The site on this target, a GDSL family lipase from Sphingomonadaceae, poses a problem of mixed chemistry. Aromatic rings and other nonpolar side chains lie among acidic and basic groups, on both helices and loops. A binder has to cover the oily surfaces without stranding polar atoms that would otherwise bond to water.

Target sequence: MMKMIAVPMGAMLLAASIGVNAQTRTDQQQPTDAAEIRLHQDWAWLGRYAAANAALPSATAPRTVFIGDSITQGWYDKVPAFFSNTRIDRGIGGQTTPQMLVRFRADVVNLRPAVVQIMGGTNDIAGNTGPMTAEQTKDNIMAMADIARANGIRVILASIPPADHFPWRPGLETASKIAAMNLWLKAYAARIGATYADYWTALHDGDALRATLTYDGVHPNEAGYAAMAPVAERAIRTALSKPAPGLGR

The starting design is a 94-residue minibinder with three helices: MDELRYKFLKYRSEFMEYYNENISQMDKLGFTDEEKKEFLKYAKAVFKKLGEFRKALEKGDKKKAEKALKDFKEASKEFEKFAKKVDKRIEKKK

In silico complex, binder last:
């Protein structure tokens, strides 16, 4: 279902008034605030794709699952035609790698794909769920790759797309952290026999996401996803050319 | 200070979800080019105040954190005025 701009700021303003009347609040507003409820009860949002997972029909050919954050979610939102019975989107906006790790079995392993693409780290660098070191981000990516490989799933490790700023973190150094993580991702993919999908090269202008390919310097527009599509298609072909990991386990 | 830290986490989470959903769907929702530019302008103002709030909380500076919360509420009200105009225009087109 298409979302309007009117995810009402009223829910935010209603919450903002809590502090003024904290001692005199007489209503039960907690159960109606979905984002706050998820913060406490479904932090990684296991419920987001539960119905879609249960309804997923049998694969007609080897299936690829794309797990990620808002950049992966936006791919489906902008270019749903890129996805199909054999290409499944499981992006959740704003997610950090520890959140992706928590849902990795439910949203990837249990779908029994031949291939998984893992694209994460933007929101770790931004600190969306608190401070993250690069080593913690790497540990979470390695854990997801380990789980995938233990279950016979070929891994595509995606570069973190270029950005020289995050609008929600003014002044944060981003480009050098992205470059360092991408250097590691490429080397790690080679070490474990995974495929590296280099979206950074397809999208960049210097350290930035090319202005004509983005809304805000972070999120690709339709042209940005069109530039990503051939990278993904080559990565899927390369991954499928390899034997399934864990053969003889 | 714990109450202020809780408010920061809640407000950042709510605004980030709002931002991500609209940034991802601007074209499908029928934003004009001017409205896209204004959305980013108002969002930047809100993010700036959330950043000031975060920094004050990291330093344990309660007075600065309370000021930043007030400033965030003001920026959010200006964004809400803009958002209501866009919602009304888009709703009329339907």
């Amino acid at each position: 279902m298409m979302k309007m701009i009117a995810v009402p700021m009223g829910a935010m303003l209603l919450a903002a008034s809590i502090g003024v009347n904290a001692q005199t609040r007489t209503d039960q507003q907690q159960p109606t605030d979905a984002a706050e409820i998820r913060l406490h009860q479904d932090w990684a949002w296991l419920g987001r794709y539960a119905a879609a997972n249960a309804a997923l029909p049998s694969a007609t050919a080897p299936r690829t699952v794309f797990i990620g954050d808002s950049i992966t979610q936006g791919w489906y939102d902008k270019v749903p035609a890129f996805f199909s019975n054999t290409r499944i989107d499981r992006g959740i906006g704003g997610q950090t790698t520890p959140q992706m790790l928590v849902r990795f079995r439910a949203d990837v392993v249990n779908l029994r794909p031949a291939v998984v693409q893992i694209m994460g780290g933007t929101n770790d660098i931004a600190g969306n769920t608190g401070p993250m070191t690069a080593e913690q981000t790497k540990d979470n990516i390695m854990a997801m790759a380990d789980i995938a490989r233990a279950n016979g799933i070929r891994v595509i490790l995606a570069s973190i797309p270029p950005a020289d700023h995050f609008p929600w973190r003014p002044g944060l150094e981003t480009a050098s952290k992205i470059a360092a993580m991408n250097l590691w991702l490429k080397a790690y993919a080679a070490r474990i026999g995974a495929t590296y999908a280099d979206y950074w090269t397809a999208l960049h202008d210097g350290d930035a996401l090319r202005a004509t390919l983005t809304y805000d310097g972070v999120h690709p527009n339709e042209a940005g996803y069109a530039a990503m599509a051939p990278v993904a298609e080559r990565a899927i072909r390369t991954a499928l050319s390899k034997p399934a990991p864990g053969l003889g386990r | 200070m714990d109450e202020l830290r809780y408010k920061f986490l809640k407000y950042r989470s709510e605004f980030m979800e709002y931002y991500n959903e609209n940034i991802s769907q601007m074209d499908k929702l029928g934003f004009t080019d001017e409205e896209k530019k204004e959305f980013l302008k108002y969002a930047k103002a809100v993010f700036k105040k959330l950043g000031e709030f975060r920094k004050a909380l990291e330093k344990g500076d309660k007075k600065k954190a309370e000021k930043a919360l007030k400033d965030f509420k003001e920026a959010s009200k200006e964004f809400e005025k803009f958002a209501k105009k866009v919602d009304k225009r888009i709703e009329k087109k339907k």

All structures and binding changes here are the estimates of a computational model, with nothing measured. Each variant is compared with the parent, meaning the best design up to that point.

## Variant 1: Y19K

Y19K scores far below the parent. Tyr19, in the binder's first helix, hydrogen-bonds to target Asp216, whereas the lysine variant has no reliable pose. Lysine could in principle pair with an aspartate, so opposite charge alone appears to be no substitute for a hydroxyl held on a rigid ring.

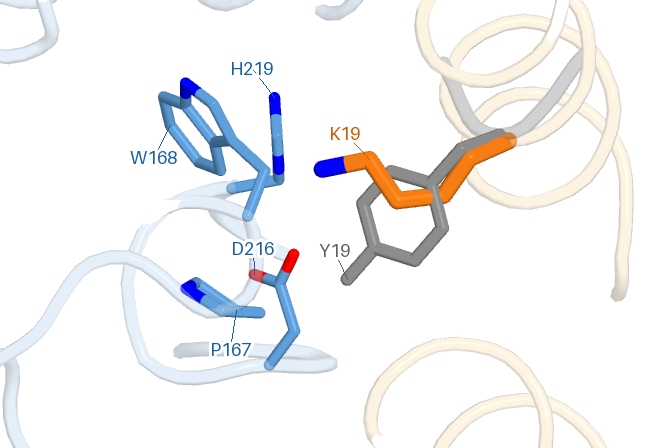
Y19K, overlaid on the parent's pose, with the old side chain in gray, the new one in orange, and target Pro167, Trp168, Asp216 and His219 in blue. Here and below, any dashes link polar atoms that lie close in one sampled model; some don't hold up in repeat predictions, and the text doesn't count them.

## Variant 2: Y19F+R54L

Y19F+R54L is predicted to be severely damaging. Phenylalanine keeps the ring at binder position 19 but lacks the hydroxyl that bonds to target Asp216. In the second helix, leucine replaces Arg54, which lies against target Arg169. The complex cannot be modelled with confidence, and either replacement could be responsible.

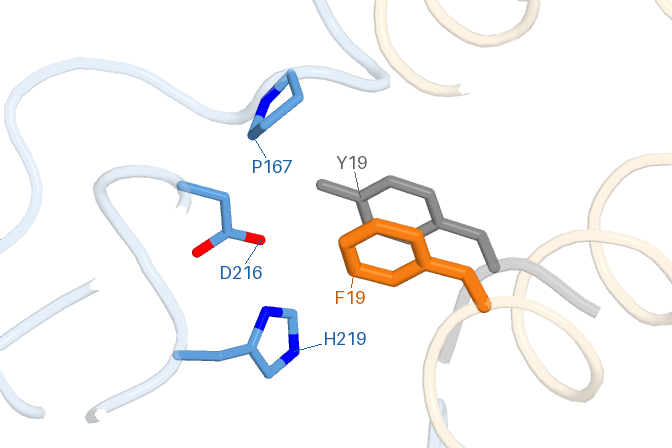
Y19F with target Pro167, Asp216 and His219.

## Variant 3: Y19F+K73F

Y19F+K73F is a far poorer predicted binder, again without a dependable pose. The bond to target Asp216 is no longer possible, and a ring replaces third-helix Lys73, which rests on target Ala16. Y19F is common to this variant and the last, so suspicion falls on the missing hydroxyl, although it is not tested alone.

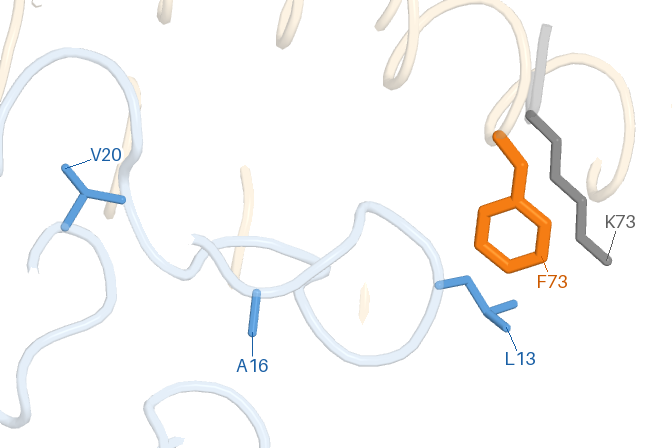
K73F with target Leu13, Ala16 and Val20.

## Variant 4: R54I

R54I scores below the parent. Isoleucine removes a like-charge pairing with target Arg169, but hardly reaches the residue that binder Arg54 packs against. The binder shifts, with its Tyr6 gaining a hydrogen bond to target His40 and its Asp27 losing one to target Tyr215. Arginines can stack despite their charges, and that packing may outweigh the repulsion.

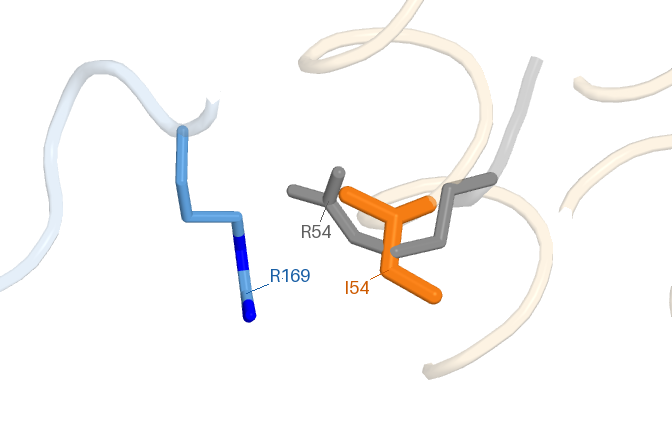
R54I with target Arg169.

## Variant 5: Y11F

Y11F is predicted to be tolerated, with little change either way. In the first helix, binder Tyr11 rests on target Ala16 and hydrogen-bonds to the backbone there and at Ala15. Phenylalanine holds no lasting contact, so these interactions seem dispensable. The parent stays as it is.

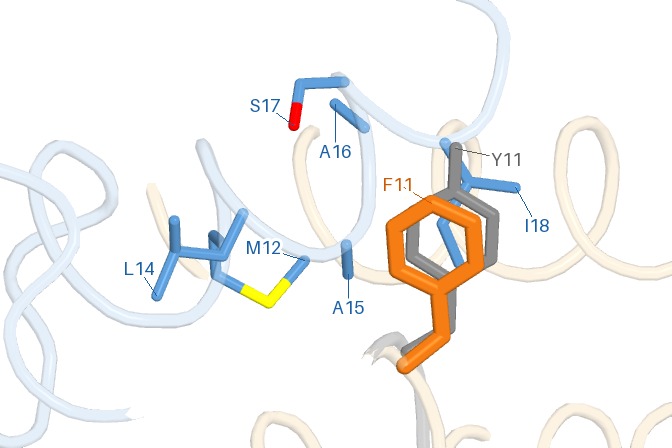
Y11F with target Met12 and Leu14 through Ile18.

## Variant 6: L40V

L40V scores far above the parent. In the binder's second helix, Leu40 only grazes target Tyr215 and Asp216, while the smaller valine packs against both. The pose adjusts, bringing binder Lys36 onto target Tyr215 and binder Lys44 onto target Pro167, although binder Ile23 leaves Tyr215.

A shorter side chain making more contact suggests that leucine holds the helix away from the surface. This variant becomes the parent.

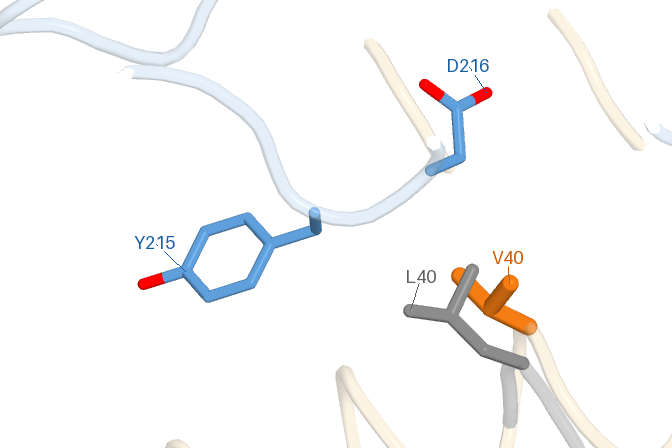
L40V with target Tyr215 and Asp216.

## Variant 7: M16L+Y18L

M16L+Y18L is a better predicted binder. Both positions are in the first helix. Binder Met16 lies on target Trp168, and leucine keeps that contact while adding Asn128. Binder Tyr18 packs on target Pro8 and Met9, but in the shifted pose its replacement only brushes Leu13 and Leu14.

Branched leucine may fit more snugly beside the tryptophan, though the two effects cannot be separated. Both replacements carry forward.

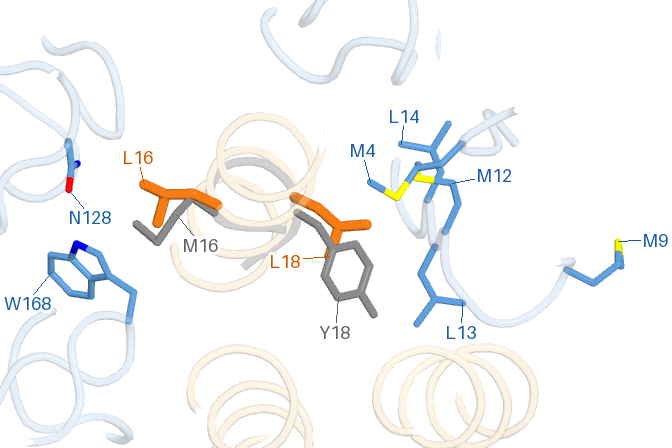
M16L+Y18L with target residues including Met9, Leu13, Leu14, Asn128 and Trp168.

## Variant 8: Y19H

Y19H is predicted to be strongly damaging. The hydrogen bond from binder Tyr19 to target Asp216 gives way to faint contact with Asp216 and His219, and binder Lys44 slips off target Pro167. Histidine is aromatic and can donate a hydrogen bond, but it is shorter. Together with the lysine and phenylalanine variants, this implies a need for both tyrosine's reach and its hydroxyl.

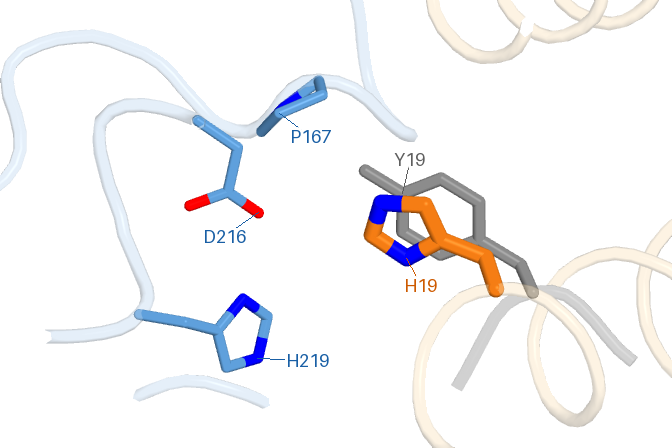
Y19H with target Pro167, Asp216 and His219.

## Variant 9: R54Y+K73A

R54Y+K73A is a poorer predicted binder. Binder Arg54 sits near target Arg169 and binder Lys73 skims target Gly10, but neither new residue keeps a steady contact. The binder moves, picking up packing near the target's N-terminus while its Arg12 loses a hydrogen bond to the backbone of target Asn128. Blame cannot be assigned to one replacement, but removing the like charge again brings no evident reward.

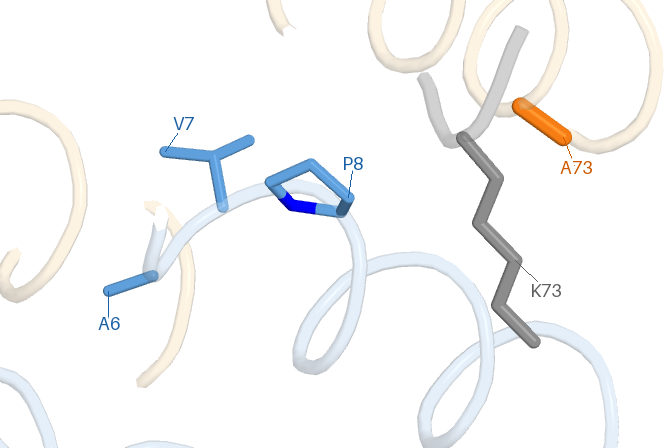
K73A with target Ala6, Val7 and Pro8.

## Variant 10: E14Q+M26F+D27E+F47W

E14Q+M26F+D27E+F47W is predicted to be advantageous. In the first helix, binder Glu14 lies uncomfortably near target Glu36, while neutral glutamine packs on target Met12 and hydrogen-bonds to the backbone of Thr32. Binder Met26 scarcely meets target Lys78, whereas phenylalanine settles on Tyr215. Binder Glu27 keeps the aspartate's salt bridge to target Lys78 and adds a hydrogen bond to Tyr215, though it approaches the like-charged Glu222.

In the second helix, binder Trp47 covers target Pro167 and Trp168, as phenylalanine does in the parent. The pose also shifts, and binder Tyr6 gains target His40. Charge relief and aromatic packing are plausible contributors, but no single replacement can be credited. All four enter the new parent.

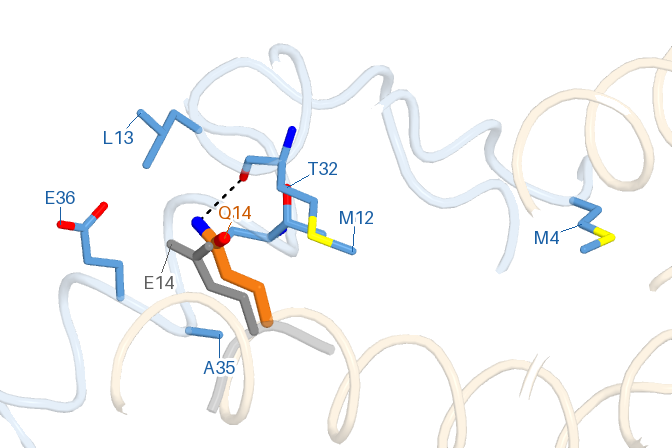
E14Q with target residues including Met12, Thr32, Ala35 and Glu36.

## Variant 11: K73W

K73W scores level with the parent. Binder Lys73 has no persistent partner by now, and tryptophan packs on target Met9. This added nonpolar contact yields no clear benefit and is not kept.

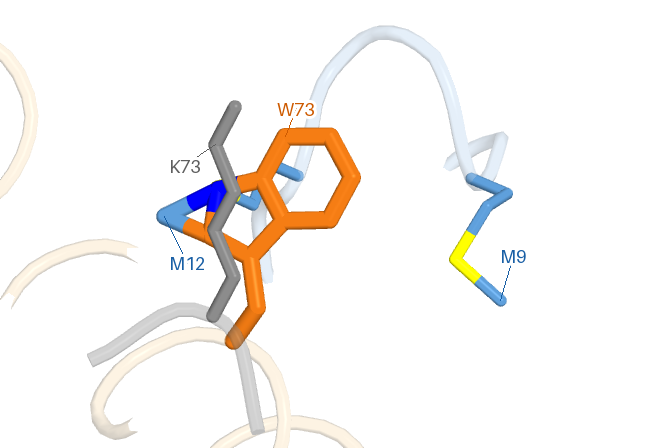
K73W with target Met9 and Met12.

## Variant 12: D87Q

D87Q is predicted to be tolerated, without a gain. Late in the binder's third helix, Asp87 lightly touches target Lys3 and Ile5. After a shift in pose, glutamine touches Met9, Gly10 and Leu13 just as lightly. One marginal set of contacts replaces another, and the parent stands.

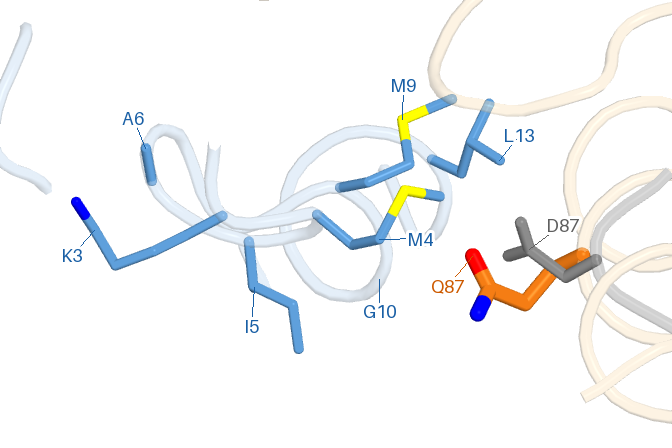
D87Q with target Lys3 through Ala6, Met9, Gly10 and Leu13.

## Variant 13: Q25G

Q25G scores about the same as the parent. First-helix Gln25 packs on target Asp77, while glycine is left with a glancing contact to target Met4. Binder Glu80 gains target Leu13 as binder Arg12 loses its packing on target Asn128. The glutamine's contact seems to contribute little, but the replacement offers no advantage and is dropped.

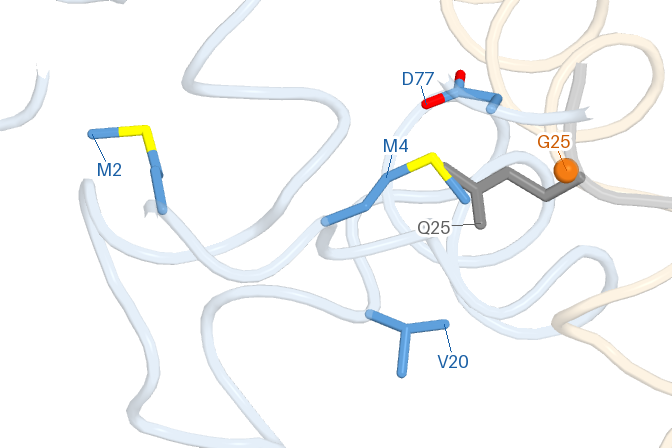
Q25G with target Met2, Met4, Val20 and Asp77.

## Variant 14: F31K

F31K is predicted to be damaging. In the loop after the binder's first helix, neither phenylalanine nor lysine makes steady contact with the target, so direct contacts do not explain the result. The pose does change, placing binder Glu21 near the like-charged target Asp77. The ring may help support the binder's own fold.

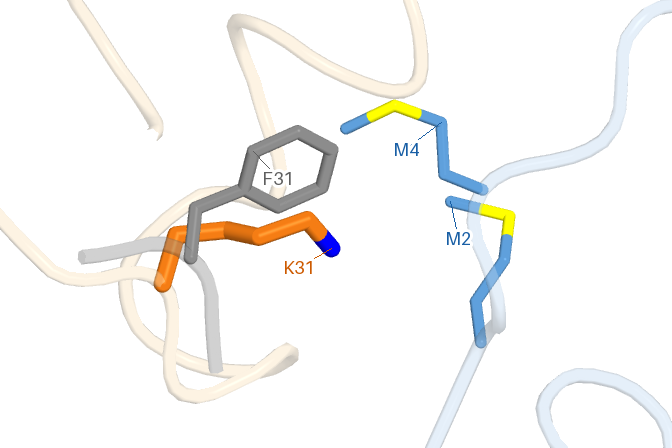
F31K with target Met2 and Met4.

## Variant 15: N20F+W47F+F72Y+E80S

N20F+W47F+F72Y+E80S is neither a better nor a poorer predicted binder. First-helix Asn20 packs on target Ser70 and hydrogen-bonds to His219. Phenylalanine gives up that bond but spreads across Ser70, Gly93, Gly94, Trp168 and His219.

Binder position 47 still covers target Pro167 and Trp168, and third-helix positions 72 and 80 go from no stable contact to slight ones. Binder Lys28 also gains a salt bridge to target Asp77. Gains and losses may cancel, and none of these replacements is retained.

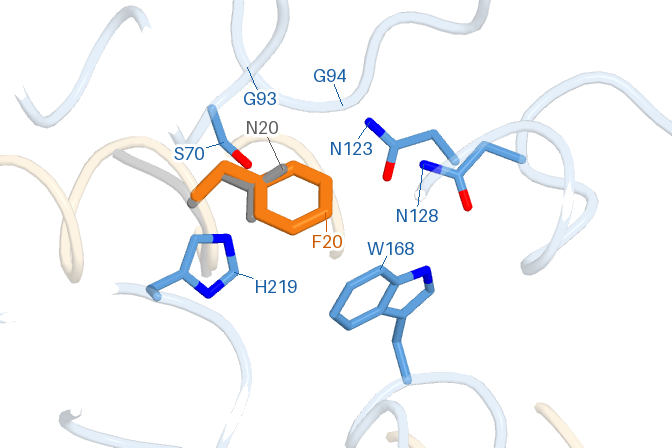
N20F with target residues including Ser70, Gly93, Gly94, Trp168 and His219.

## Variant 16: L9A+D87P

L9A+D87P scores below the parent. Alanine loses the slight contact between first-helix Leu9 and target Leu39. At binder position 87, proline trades faint contacts with target Lys3 and Ile5 for one with Ile18. Binder Tyr6 also stops packing on target Glu36. Since glutamine is tolerated at 87, proline's disruption of helices is a more likely cause than the lost charge, though L9A could also be responsible.

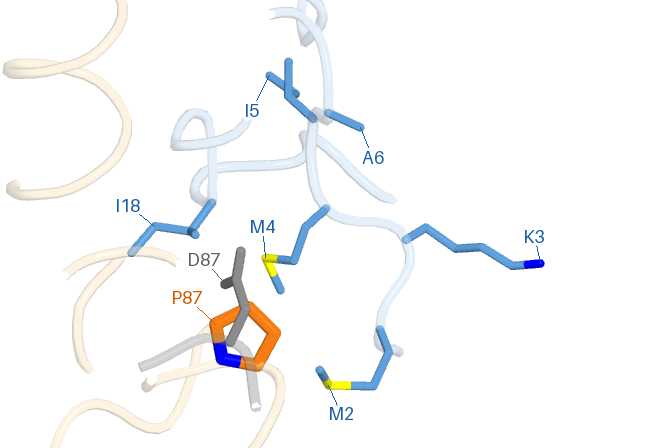
D87P with target Met2 through Ala6 and Ile18.

## What the target favors

The best design overall is variant 10, which combines E14Q+M16L+Y18L+M26F+D27E+L40V+F47W. It is a far better predicted binder than the starting design, with a confidently modelled interface.

Final sequence: MDELRYKFLKYRSQFLELYNENISQFEKLGFTDEEKKEFVKYAKAVWKKLGEFRKALEKGDKKKAEKALKDFKEASKEFEKFAKKVDKRIEKKK

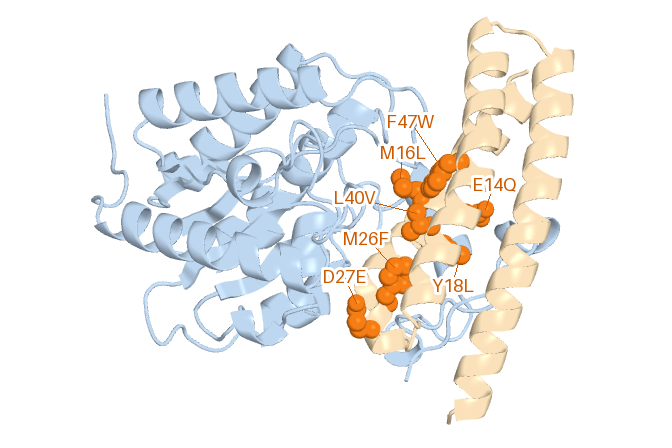
The final complex, with the target in pale blue, the binder in pale orange, and side chains that differ from the start as orange spheres.

The predictions most clearly favor two binder residues facing target Asp216: tyrosine at 19 to supply a hydrogen bond, and compact valine at 40 to pack closely. With support only from combined replacements, they also favor leucine at 16 and an aromatic ring at 47 against target Trp168, phenylalanine at 26 and glutamate at 27 by target Tyr215, and neutral glutamine at 14 near target Glu36.

Other first-helix residues complete the modelled interface. Binder Tyr6 bonds to target Glu36 and His40, Arg12 to the Asn128 backbone, Glu17 to Arg38, Glu21 to Gln73, and Ser24 to Asp77, though none is tested by replacement.

The predictions argue against replacing binder Tyr19, removing Arg54 merely because it faces another arginine, or putting lysine in place of Phe31, and more tentatively against proline in the third helix. Extra contacts with the target's N-terminal segment, whose partners change from pose to pose, bring no clear predicted benefit.